Computational notes on a minibinder for a bacterial DUF4440 domain

A tryptophan on a strand of the target is the most distinctive feature of this site: a broad aromatic surface that a binder can cover. Around it lie a proline and methionine in a loop, a greasy patch of strand residues, and a helix carrying leucine, threonine and arginine. The target is a DUF4440 domain-containing protein from Bacteria, and the binder is an 82-residue minibinder of three helices. Nothing here is measured in a laboratory: the structures are computed, and so is each verdict, which rests on how a structure prediction model rates the interface.

Target sequence: MVSDAPVGDVERLAAIEAIKQLKARYFRSLDGQDWEGFRGVFTEDARIGPNESGRPGRRIVGPQGRDEFLALVKTRMAQVTSVHHGHMPEIDVLSPTEARGIWAMEDLLVFPDSSPMARLHGFGHYHERYVRSREGWKIASTRLTRIRVELDWRDVAGSGEIAR
Starting binder sequence: NKMLEKLEKMLKALEEFMKELKESGLTVEAFKEMLEEMKELLKELKEFYKYMEENPVSDETKKRYEEVLKKYRKVYAEWWML

Folding the sequences together gives this model.
């Protein structure tokens, strides 16, 4: 019989800890704009998204490949201060080489004065798949869903200010 | 004048971003339509503001400006949520 024997308790716990540290590097690299470090948390063929803008009119974008995503994020975040945190992950180790996770998350983006927005504070979940190779555990796919987004708009002139 | 300068800076920043993304050699087709929409809405806001700075502003013109601003903010927020 060819058997997919379950992952033992020690191996499962070690994988969970390694994946938590992997996600910590994701956050630190992203927020610190360490793009080589950020690139390294993903598999070469990683898929990011599809992501949805939410309601109403729900736009859907993706999935993107790793390098497409990195080029976008690097350029988009250049003038932004960001903080991304993940919390209370539910990590399911499916085999010695495959796992998935759901993370509660929040992000805070602080924008330059040239932006119409001052801050974005979002809440949601990461939904991820991980694979393990000789190089260790890496993110094979990640998708962000949002529950709530708080927006702080800068004062861009309305018609009333023009009339003054 | 101060607000027109702000709108001009926002438009320049968007155009520079789009140029940098294109020069990266990677195409993000999924976002292309959204970025073009933001650019066109921002151009509209700039033209409306310029018109209203030089002319009497009716209630109808105010409403049209505010409508375009709402559309711009909606797309801008969506851009950052994706």
């Amino acid at each position: 019989m060819v058997s997919d024997a379950p992952v033992g308790d020690v191996e499962r716990l070690a994988a969970i800890e390694a994946i938590k540290q992997l996600k910590a590097r994701y956050f630190r690299s992203l927020d610190g704009q360490d793009w080589e470090g950020f690139r390294g948390v993903f598999t070469e063929d990683a898929r990011i998204g599809p992501n949805e803008s939410g309601r109403p009119g729900r736009r859907i974008v993706g999935p993107q490949g790793r390098d497409e995503f990195l080029a976008l994020v690097k350029t988009r975040m250049a003038q932004v201060t960001s903080v991304h945190h993940g919390h209370m992950p539910e990590i399911d180790v499916l085999s010695p080489t495959e796992a998935r996770g759901i993370w509660a998350m929040e992000d805070l983006l602080v924008f330059p004065d040239s932006s119409p927005m001052a801050r974005l504070h979002g809440f949601g979940h990461y939904h991820e798949r991980y694979v393990r190779s000789r190089e260790g555990w890496k993110i094979a796919s990640t998708r962000l869903t949002r529950i709530r987004v708080e927006l702080d708009w800068r004062d861009v002139a309305g018609s009333g200010e023009i009339a003054r | 004048n101060k607000m027109l300068e702000k709108l001009e800076k926002m438009l320049k920043a968007l155009e520079e971003f789009m140029k940098e993304l294109k020069e990266s050699g990677l195409t993000v087709e999924a976002f292309k339509e959204m970025l073009e929409e933001m650019k066109e809405l921002l151009k509209e806001l700039k033209e409306f503001y310029k018109y209203m700075e030089e002319n009497p502003v009716s209630d109808e013109t105010k409403k049209r400006y505010e409508e375009v601003l709402k559309k711009y903010r909606k797309v801008y927020a969506e851009w950052w949520m994706l």

The tryptophan is W153 of the target, and in the starting design it meets R73, Y76 and A77 of the binder's helix 3. The same helix sends W80 into the patch formed by V80, L109 and F111 of the target. Each round makes one or more replacements in the baseline, meaning the best design so far.

The first round combines L7I and E20R on helix 1 with E78L near the end of helix 3. The trio is predicted to be neutral, and the baseline stays. E78 begins in a salt bridge with the target's R59 and also touches S53; L78 has only slight contact with R58 and I60. L7 and E20 have little contact to lose. The computed pose shifts, bringing V28, K32 and L42 of helix 2 onto the target, which perhaps offsets the lost salt bridge.

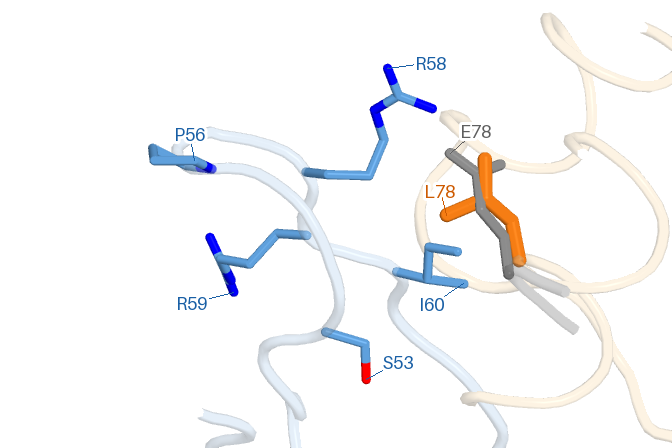
Close-up of E78L, with the old side chain in gray, the new one in orange and target residues S53, P56, R58, R59 and I60 in blue. Each close-up shows one of several predicted models, with close polar atoms joined by dashes; the description keeps to bonds found in a majority of the models.

Next comes Y72N, on the face of helix 3 that meets the target's P116. It is strongly disfavored by the calculation, so the baseline is unchanged. Y72 lies against P116, whereas N72 holds no lasting contact with the target. A likely reason is that a small polar amide is a poor substitute for an aromatic ring beside proline. The pose also moves, and F17, L21 and F31 lose contacts.

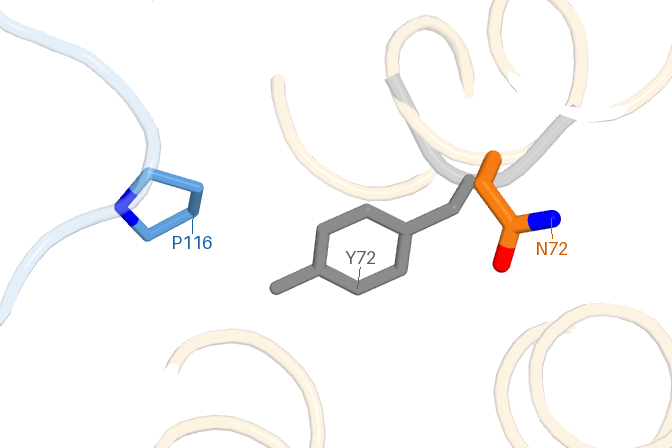
Close-up of Y72N beside target residue P116.

E78D returns to the salt-bridge position with a shorter acid. This makes a poorer predicted binder, and E78 stays. D78 keeps the negative charge but loses R59 and S53, probably because its side chain is too short. That cannot be the whole story, since E78L also gives up the salt bridge, in a trio that comes out level. The pose shifts here too, and M3, M10 and F17 on helix 1 lose contacts.

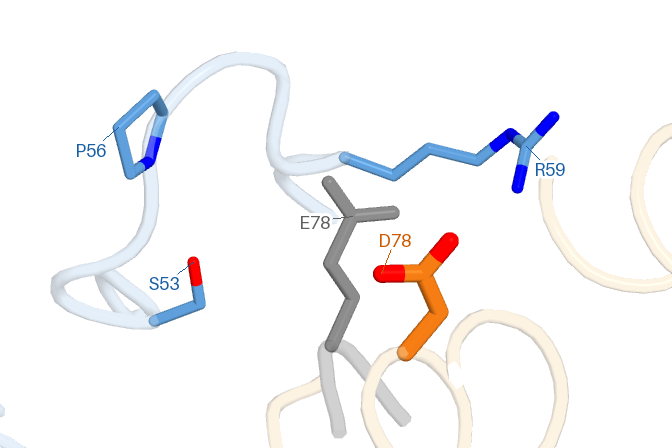
Close-up of E78D, with target residues S53, P56 and R59.

The following round tests P56E, in the loop between helices 2 and 3. The replacement is favored by the calculation, and E56 joins the baseline. Neither P56 nor E56 touches the target, so direct contacts do not explain the gain. What changes is the pose: M3, M10 and F17 of helix 1 lose contacts, while on helix 2 V28 reaches A71 and F31 reaches T75 and R76. Proline restricts a backbone more than glutamate does, so an effect on the loop is possible but unproven.

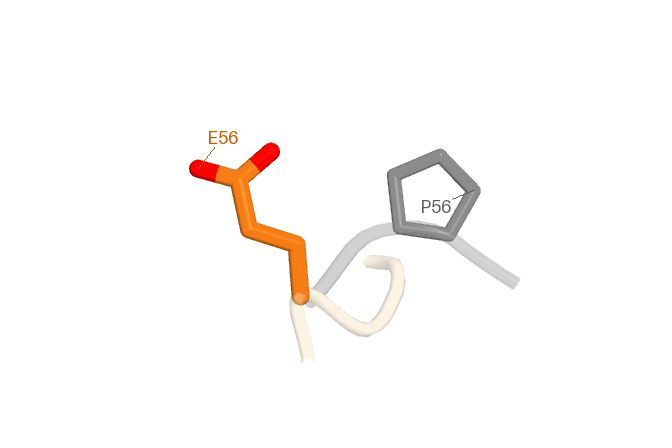
Close-up of P56E, with the old binder laid onto the new pose and no target residue near enough to be drawn.

W80F swaps one aromatic residue for a smaller one in the patch at the end of helix 3. It is predicted to be neutral, and W80 remains. W80 touches R76, V80, L109, F111 and M117; F80 keeps most of these, trades V80 for L120, and has a backbone hydrogen bond to R76. The similar result suggests that either aromatic ring can fill this greasy pocket.

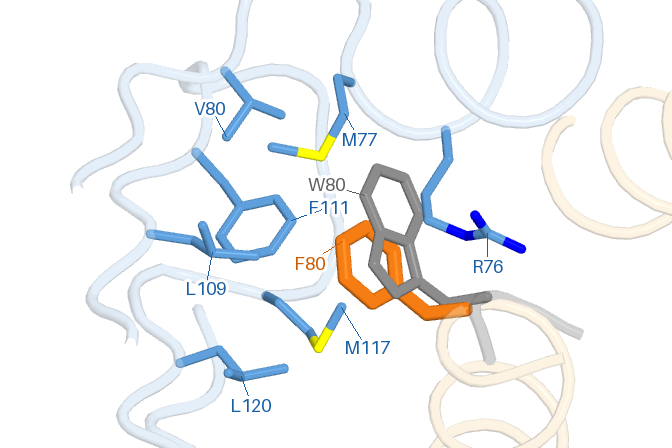
Close-up of W80F, with target residues R76, M77, V80, L109, F111, M117 and L120.

W80F is tried again, now together with L35G and L42Y on helix 2. The combination is a better predicted binder, and all three replacements enter the baseline. Residue 35 has no target contact before or after. L42 rests on P116, and Y42 covers both P116 and S115, a plausible benefit of a larger ring with a polar hydroxyl. F80 again sits in the greasy patch. Since W80F alone is neutral, the gain seems to need L35G, L42Y or the combination; which one is not resolved.

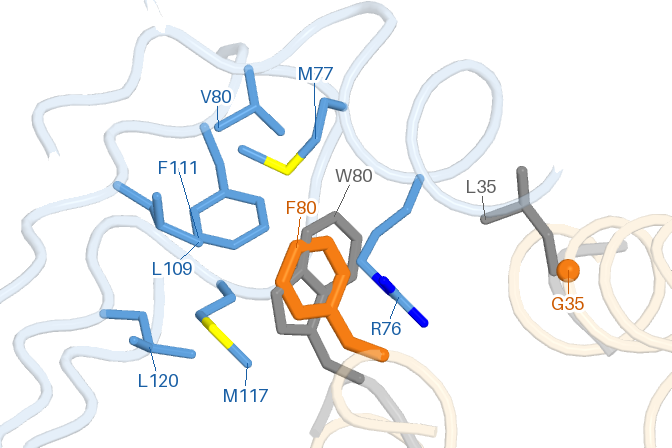
Close-up of W80F and L35G, with target residues R76, M77, V80, L109, F111, M117 and L120.

L26Q falls in the loop between helices 1 and 2. The calculation calls it neutral, so L26 stays. L26 touches V61 and L72 of the target; Q26 keeps only L72. Small contacts made by Y42 and F80 also disappear. This edge of the interface seems to tolerate a polar side chain, perhaps because L72 is still covered.

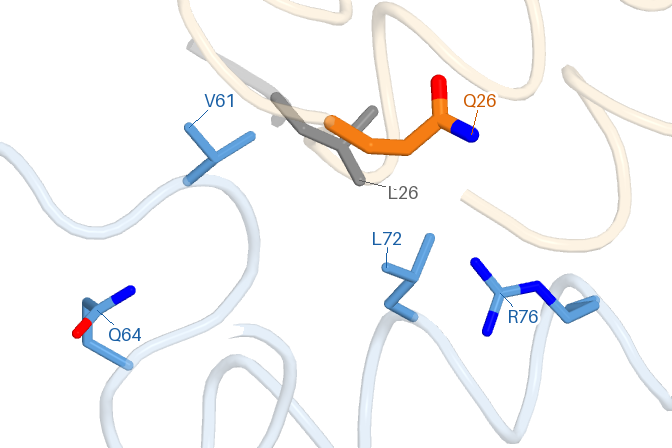
Close-up of L26Q, with target residues V61, Q64, L72 and R76.

Another round joins K22Y on helix 1 with Y72V and R73V on helix 3. The trio is predicted to be strongly deleterious, and the baseline is kept. Y22 gains a hydrogen bond to S53 and touches R58, R59 and I60. Meanwhile V72 loses P116, and V73 still meets W153 but no longer hydrogen-bonds to the backbone of R154. New contacts at one edge apparently do not make up for losses on helix 3, though the three effects are not separated.

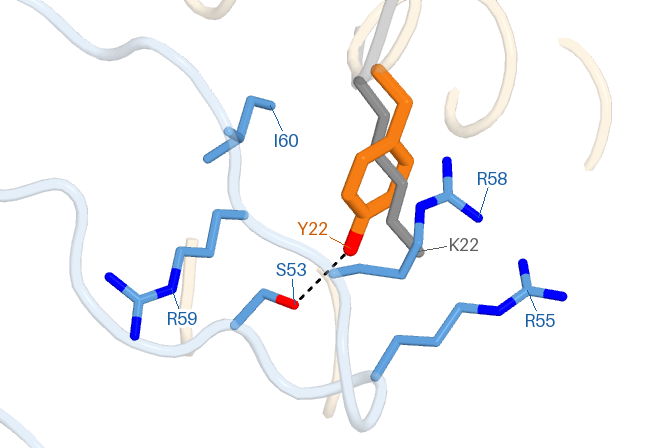
Close-up of K22Y, with target residues S53, R55, R58, R59 and I60.

E53Q removes a negative charge near the end of helix 2. It is predicted to be neutral, leaving E53 in place. E53 only grazes A157 of the target and Q53 has no lasting contact, so there is little at this position for the change to disturb.

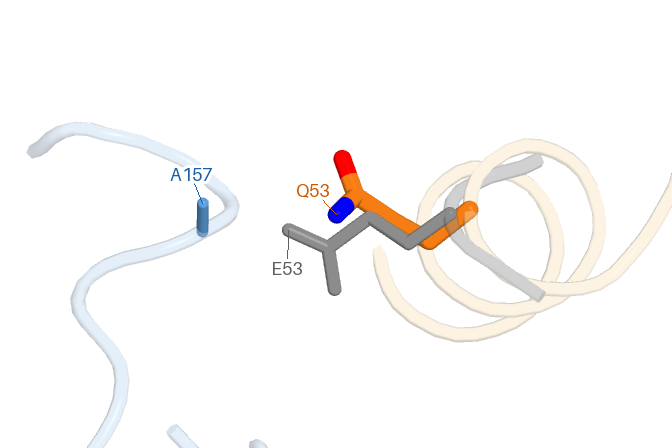
Close-up of E53Q beside target residue A157.

Y65H replaces one ring with a smaller, more polar one on helix 3. The computed effect is again neutral, and Y65 stays. In the current pose, both Y65 and H65 make only light contact with V156, which fits the small response. K22 also comes near R58, a pairing of like charges, without visible cost.

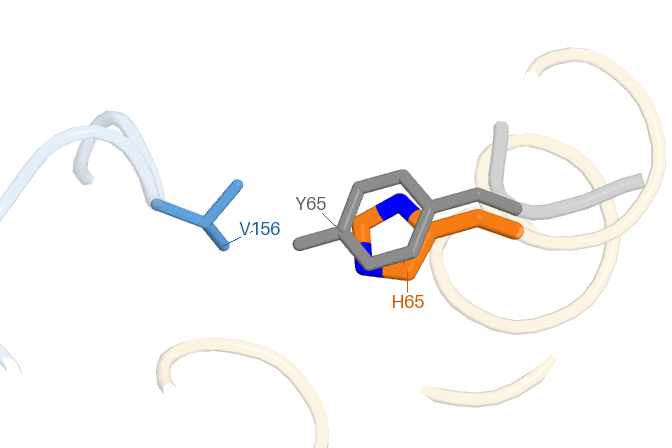
Close-up of Y65H beside target residue V156.

Y42F, R73Q and F80T are then made together. The trio is disfavored by the calculation, and none is kept. F42 keeps P116 but loses S115; Q73 keeps W153 but loses its hydrogen bond to the backbone of R154; T80 touches only F111, where F80 spans much of the patch. A small, partly polar threonine probably fills that space poorly, but the individual shares of the loss are unknown.

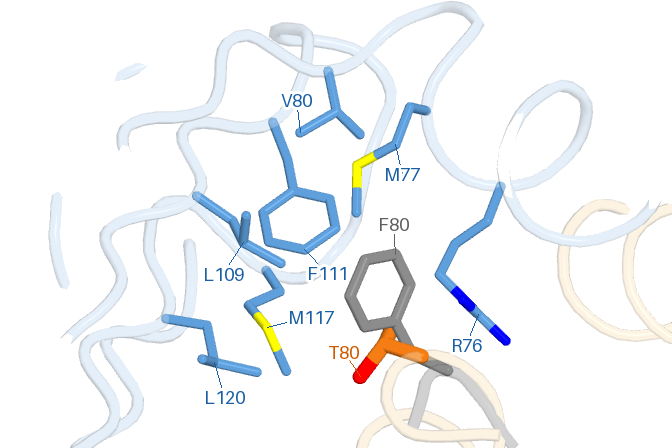
Close-up of F80T, with target residues R76, M77, V80, L109, F111, M117 and L120.

E23A trims a charged side chain on helix 1. It is predicted to be neutral, and E23 remains. Neither residue has a lasting contact with the target, so the charge seems to do little for binding in this model.

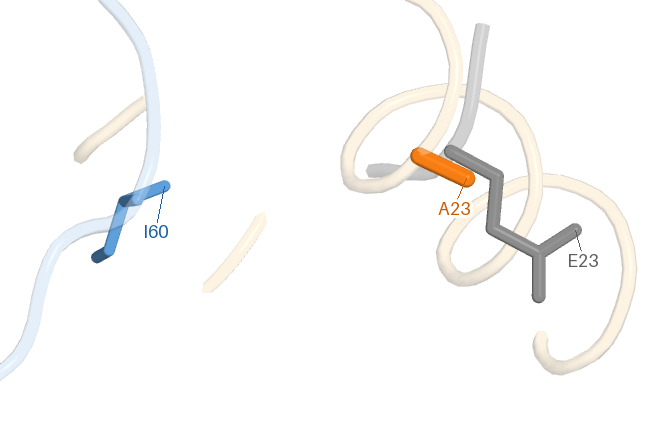
Close-up of E23A, with target residue I60.

G25D puts an acid into the loop between helices 1 and 2. The replacement is predicted to be neutral, and G25 stays. G25 has slight contact with I60 and V61, and D25 has none that lasts. With so little contact at the outset, the loss apparently matters little.

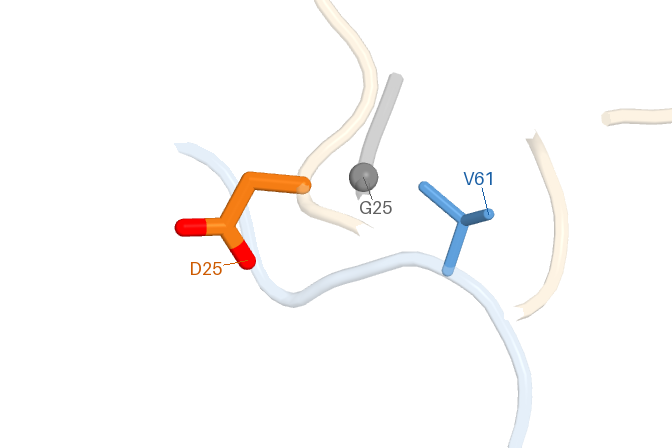
Close-up of G25D, with target residue V61.

K6E on helix 1, G35K on helix 2 and Y72F on helix 3 form the next set. Together they are predicted to be neutral, so the baseline does not change. F72 still lies on P116, suggesting that the ring matters more here than tyrosine's hydroxyl. K35 gains a hydrogen bond to the backbone of T75, while Y76 loses its hydrogen bond to S115. Residue 6 touches nothing on the target in either form.

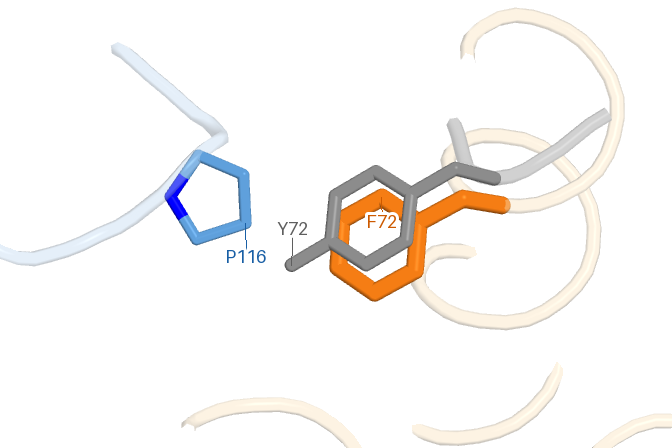
Close-up of Y72F beside target residue P116.

K22E on helix 1, L26R in the following loop and E53K on helix 2 are tested as a group. The calculation rates the group as neutral, and the baseline holds. E22 forms a salt bridge with R58, as opposite charges can. R26 keeps L72 and hydrogen-bonds to the backbone of V61, and K53 has no lasting contact. The added polar contacts bring no predicted gain, perhaps because they lie at the edge.

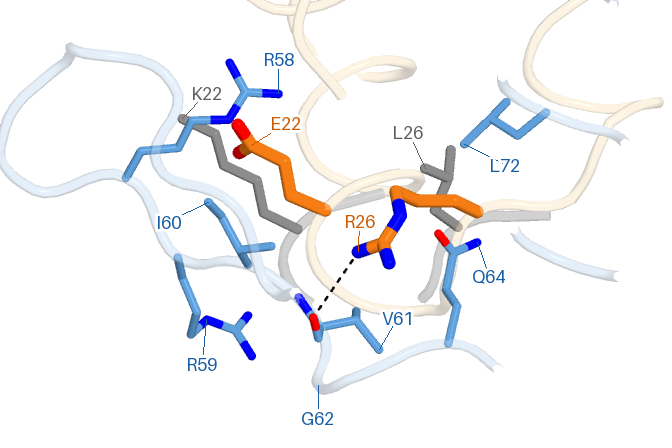
Close-up of L26R and K22E, with target residues R58, R59, I60, V61, G62, Q64 and L72.

Y49E exchanges a ring for an acid on helix 2. It too is predicted to be neutral, and Y49 is retained. Y49 touches V156 and A157; E49 touches both and adds a hydrogen bond to the backbone of A157. That polar contact may compensate for the lost aromatic surface.

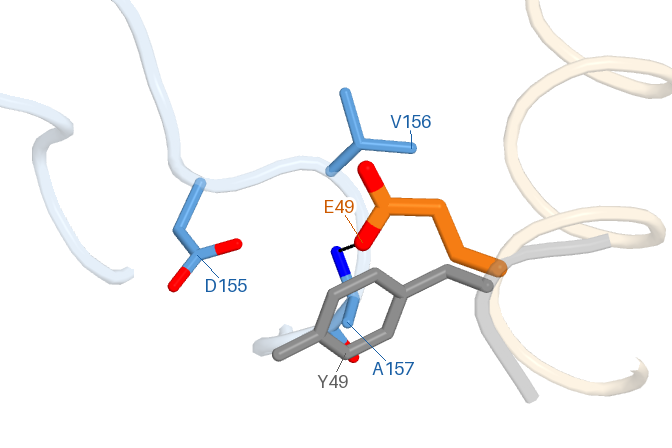
Close-up of Y49E, with target residues D155, V156 and A157.

E23D on helix 1 is combined with F80L and L82D at the end of helix 3. The result is a poorer predicted binder, and the baseline stands. L80 keeps F111 and gains M117, but loses R76, V80, L109 and L120, along with the backbone hydrogen bond to R76. D82 touches I60 and makes its own backbone hydrogen bond to R76. Residue 23 has no lasting contact. Leucine's lack of an aromatic ring may hurt at 80, but L82D could also contribute.

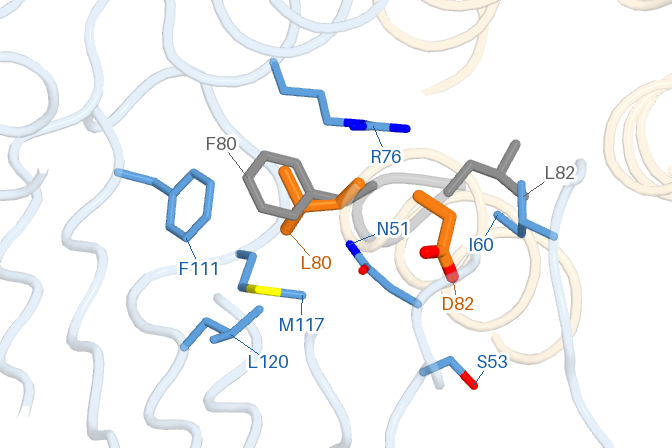
Close-up of F80L and L82D, with target residues N51, S53, I60, R76, F111, M117 and L120.

R73W places a second tryptophan opposite the target's own. It is predicted to be deleterious, and R73 stays. W73 still touches W153, but the hydrogen bond from R73 to the backbone of R154 is gone. Added aromatic surface apparently does not replace that polar contact.

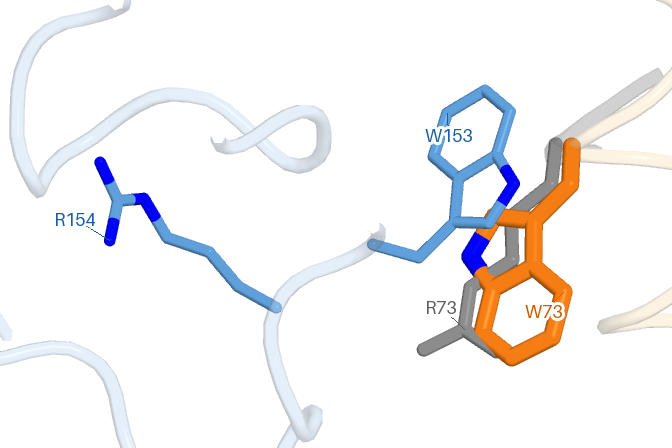
Close-up of R73W, with target residues W153 and R154.

The overall best is therefore the baseline carrying P56E, L35G, L42Y and W80F, and it is a far better predicted binder than the start.

Final binder sequence: NKMLEKLEKMLKALEEFMKELKESGLTVEAFKEMGEEMKELYKELKEFYKYMEENEVSDETKKRYEEVLKKYRKVYAEWFML

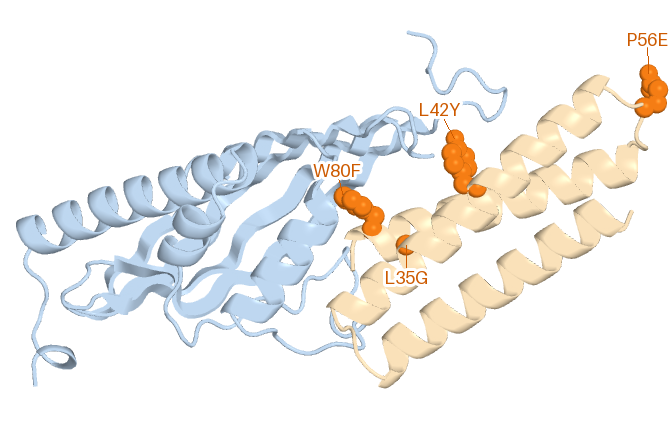
The whole final complex, with the target in pale blue, the binder in pale orange and the side chains that differ from the start as orange spheres.

For this target, the predictions favor a binder whose third helix carries the core of the interface. Position 72 calls for an aromatic ring against P116: asparagine alone is strongly disfavored, valine appears in a strongly disfavored trio, and phenylalanine is tolerated within a neutral one. Position 73 favors arginine, which combines contact with W153 and a hydrogen bond to the backbone of R154. Tryptophan alone is worse there, and valine and glutamine occur only in losing groups. Position 80 suits a large aromatic side chain among V80, L109, F111 and L120; tryptophan and phenylalanine score alike, while threonine and leucine are suspect but never tested alone. Y76 and A77 also cover W153, though neither is varied.

On helix 2, Y42 against S115 and P116 looks useful but is not isolated, and V28 and F31 supply greasy contact with A71, L72 and T75. Position 49 accepts either tyrosine or glutamate. The edge positions 22, 25, 26 and 53 are forgiving in most tests, and extra polar contacts there bring no clear gain. Position 78 is less settled: aspartate is worse, leucine is tolerated in a trio, and E78 has no lasting contact in the final pose. The loop at 56 shows that a residue far from the target can still matter. What to avoid, above all, is giving up the ring at 72 or the arginine at 73 in exchange for new contacts at the rim.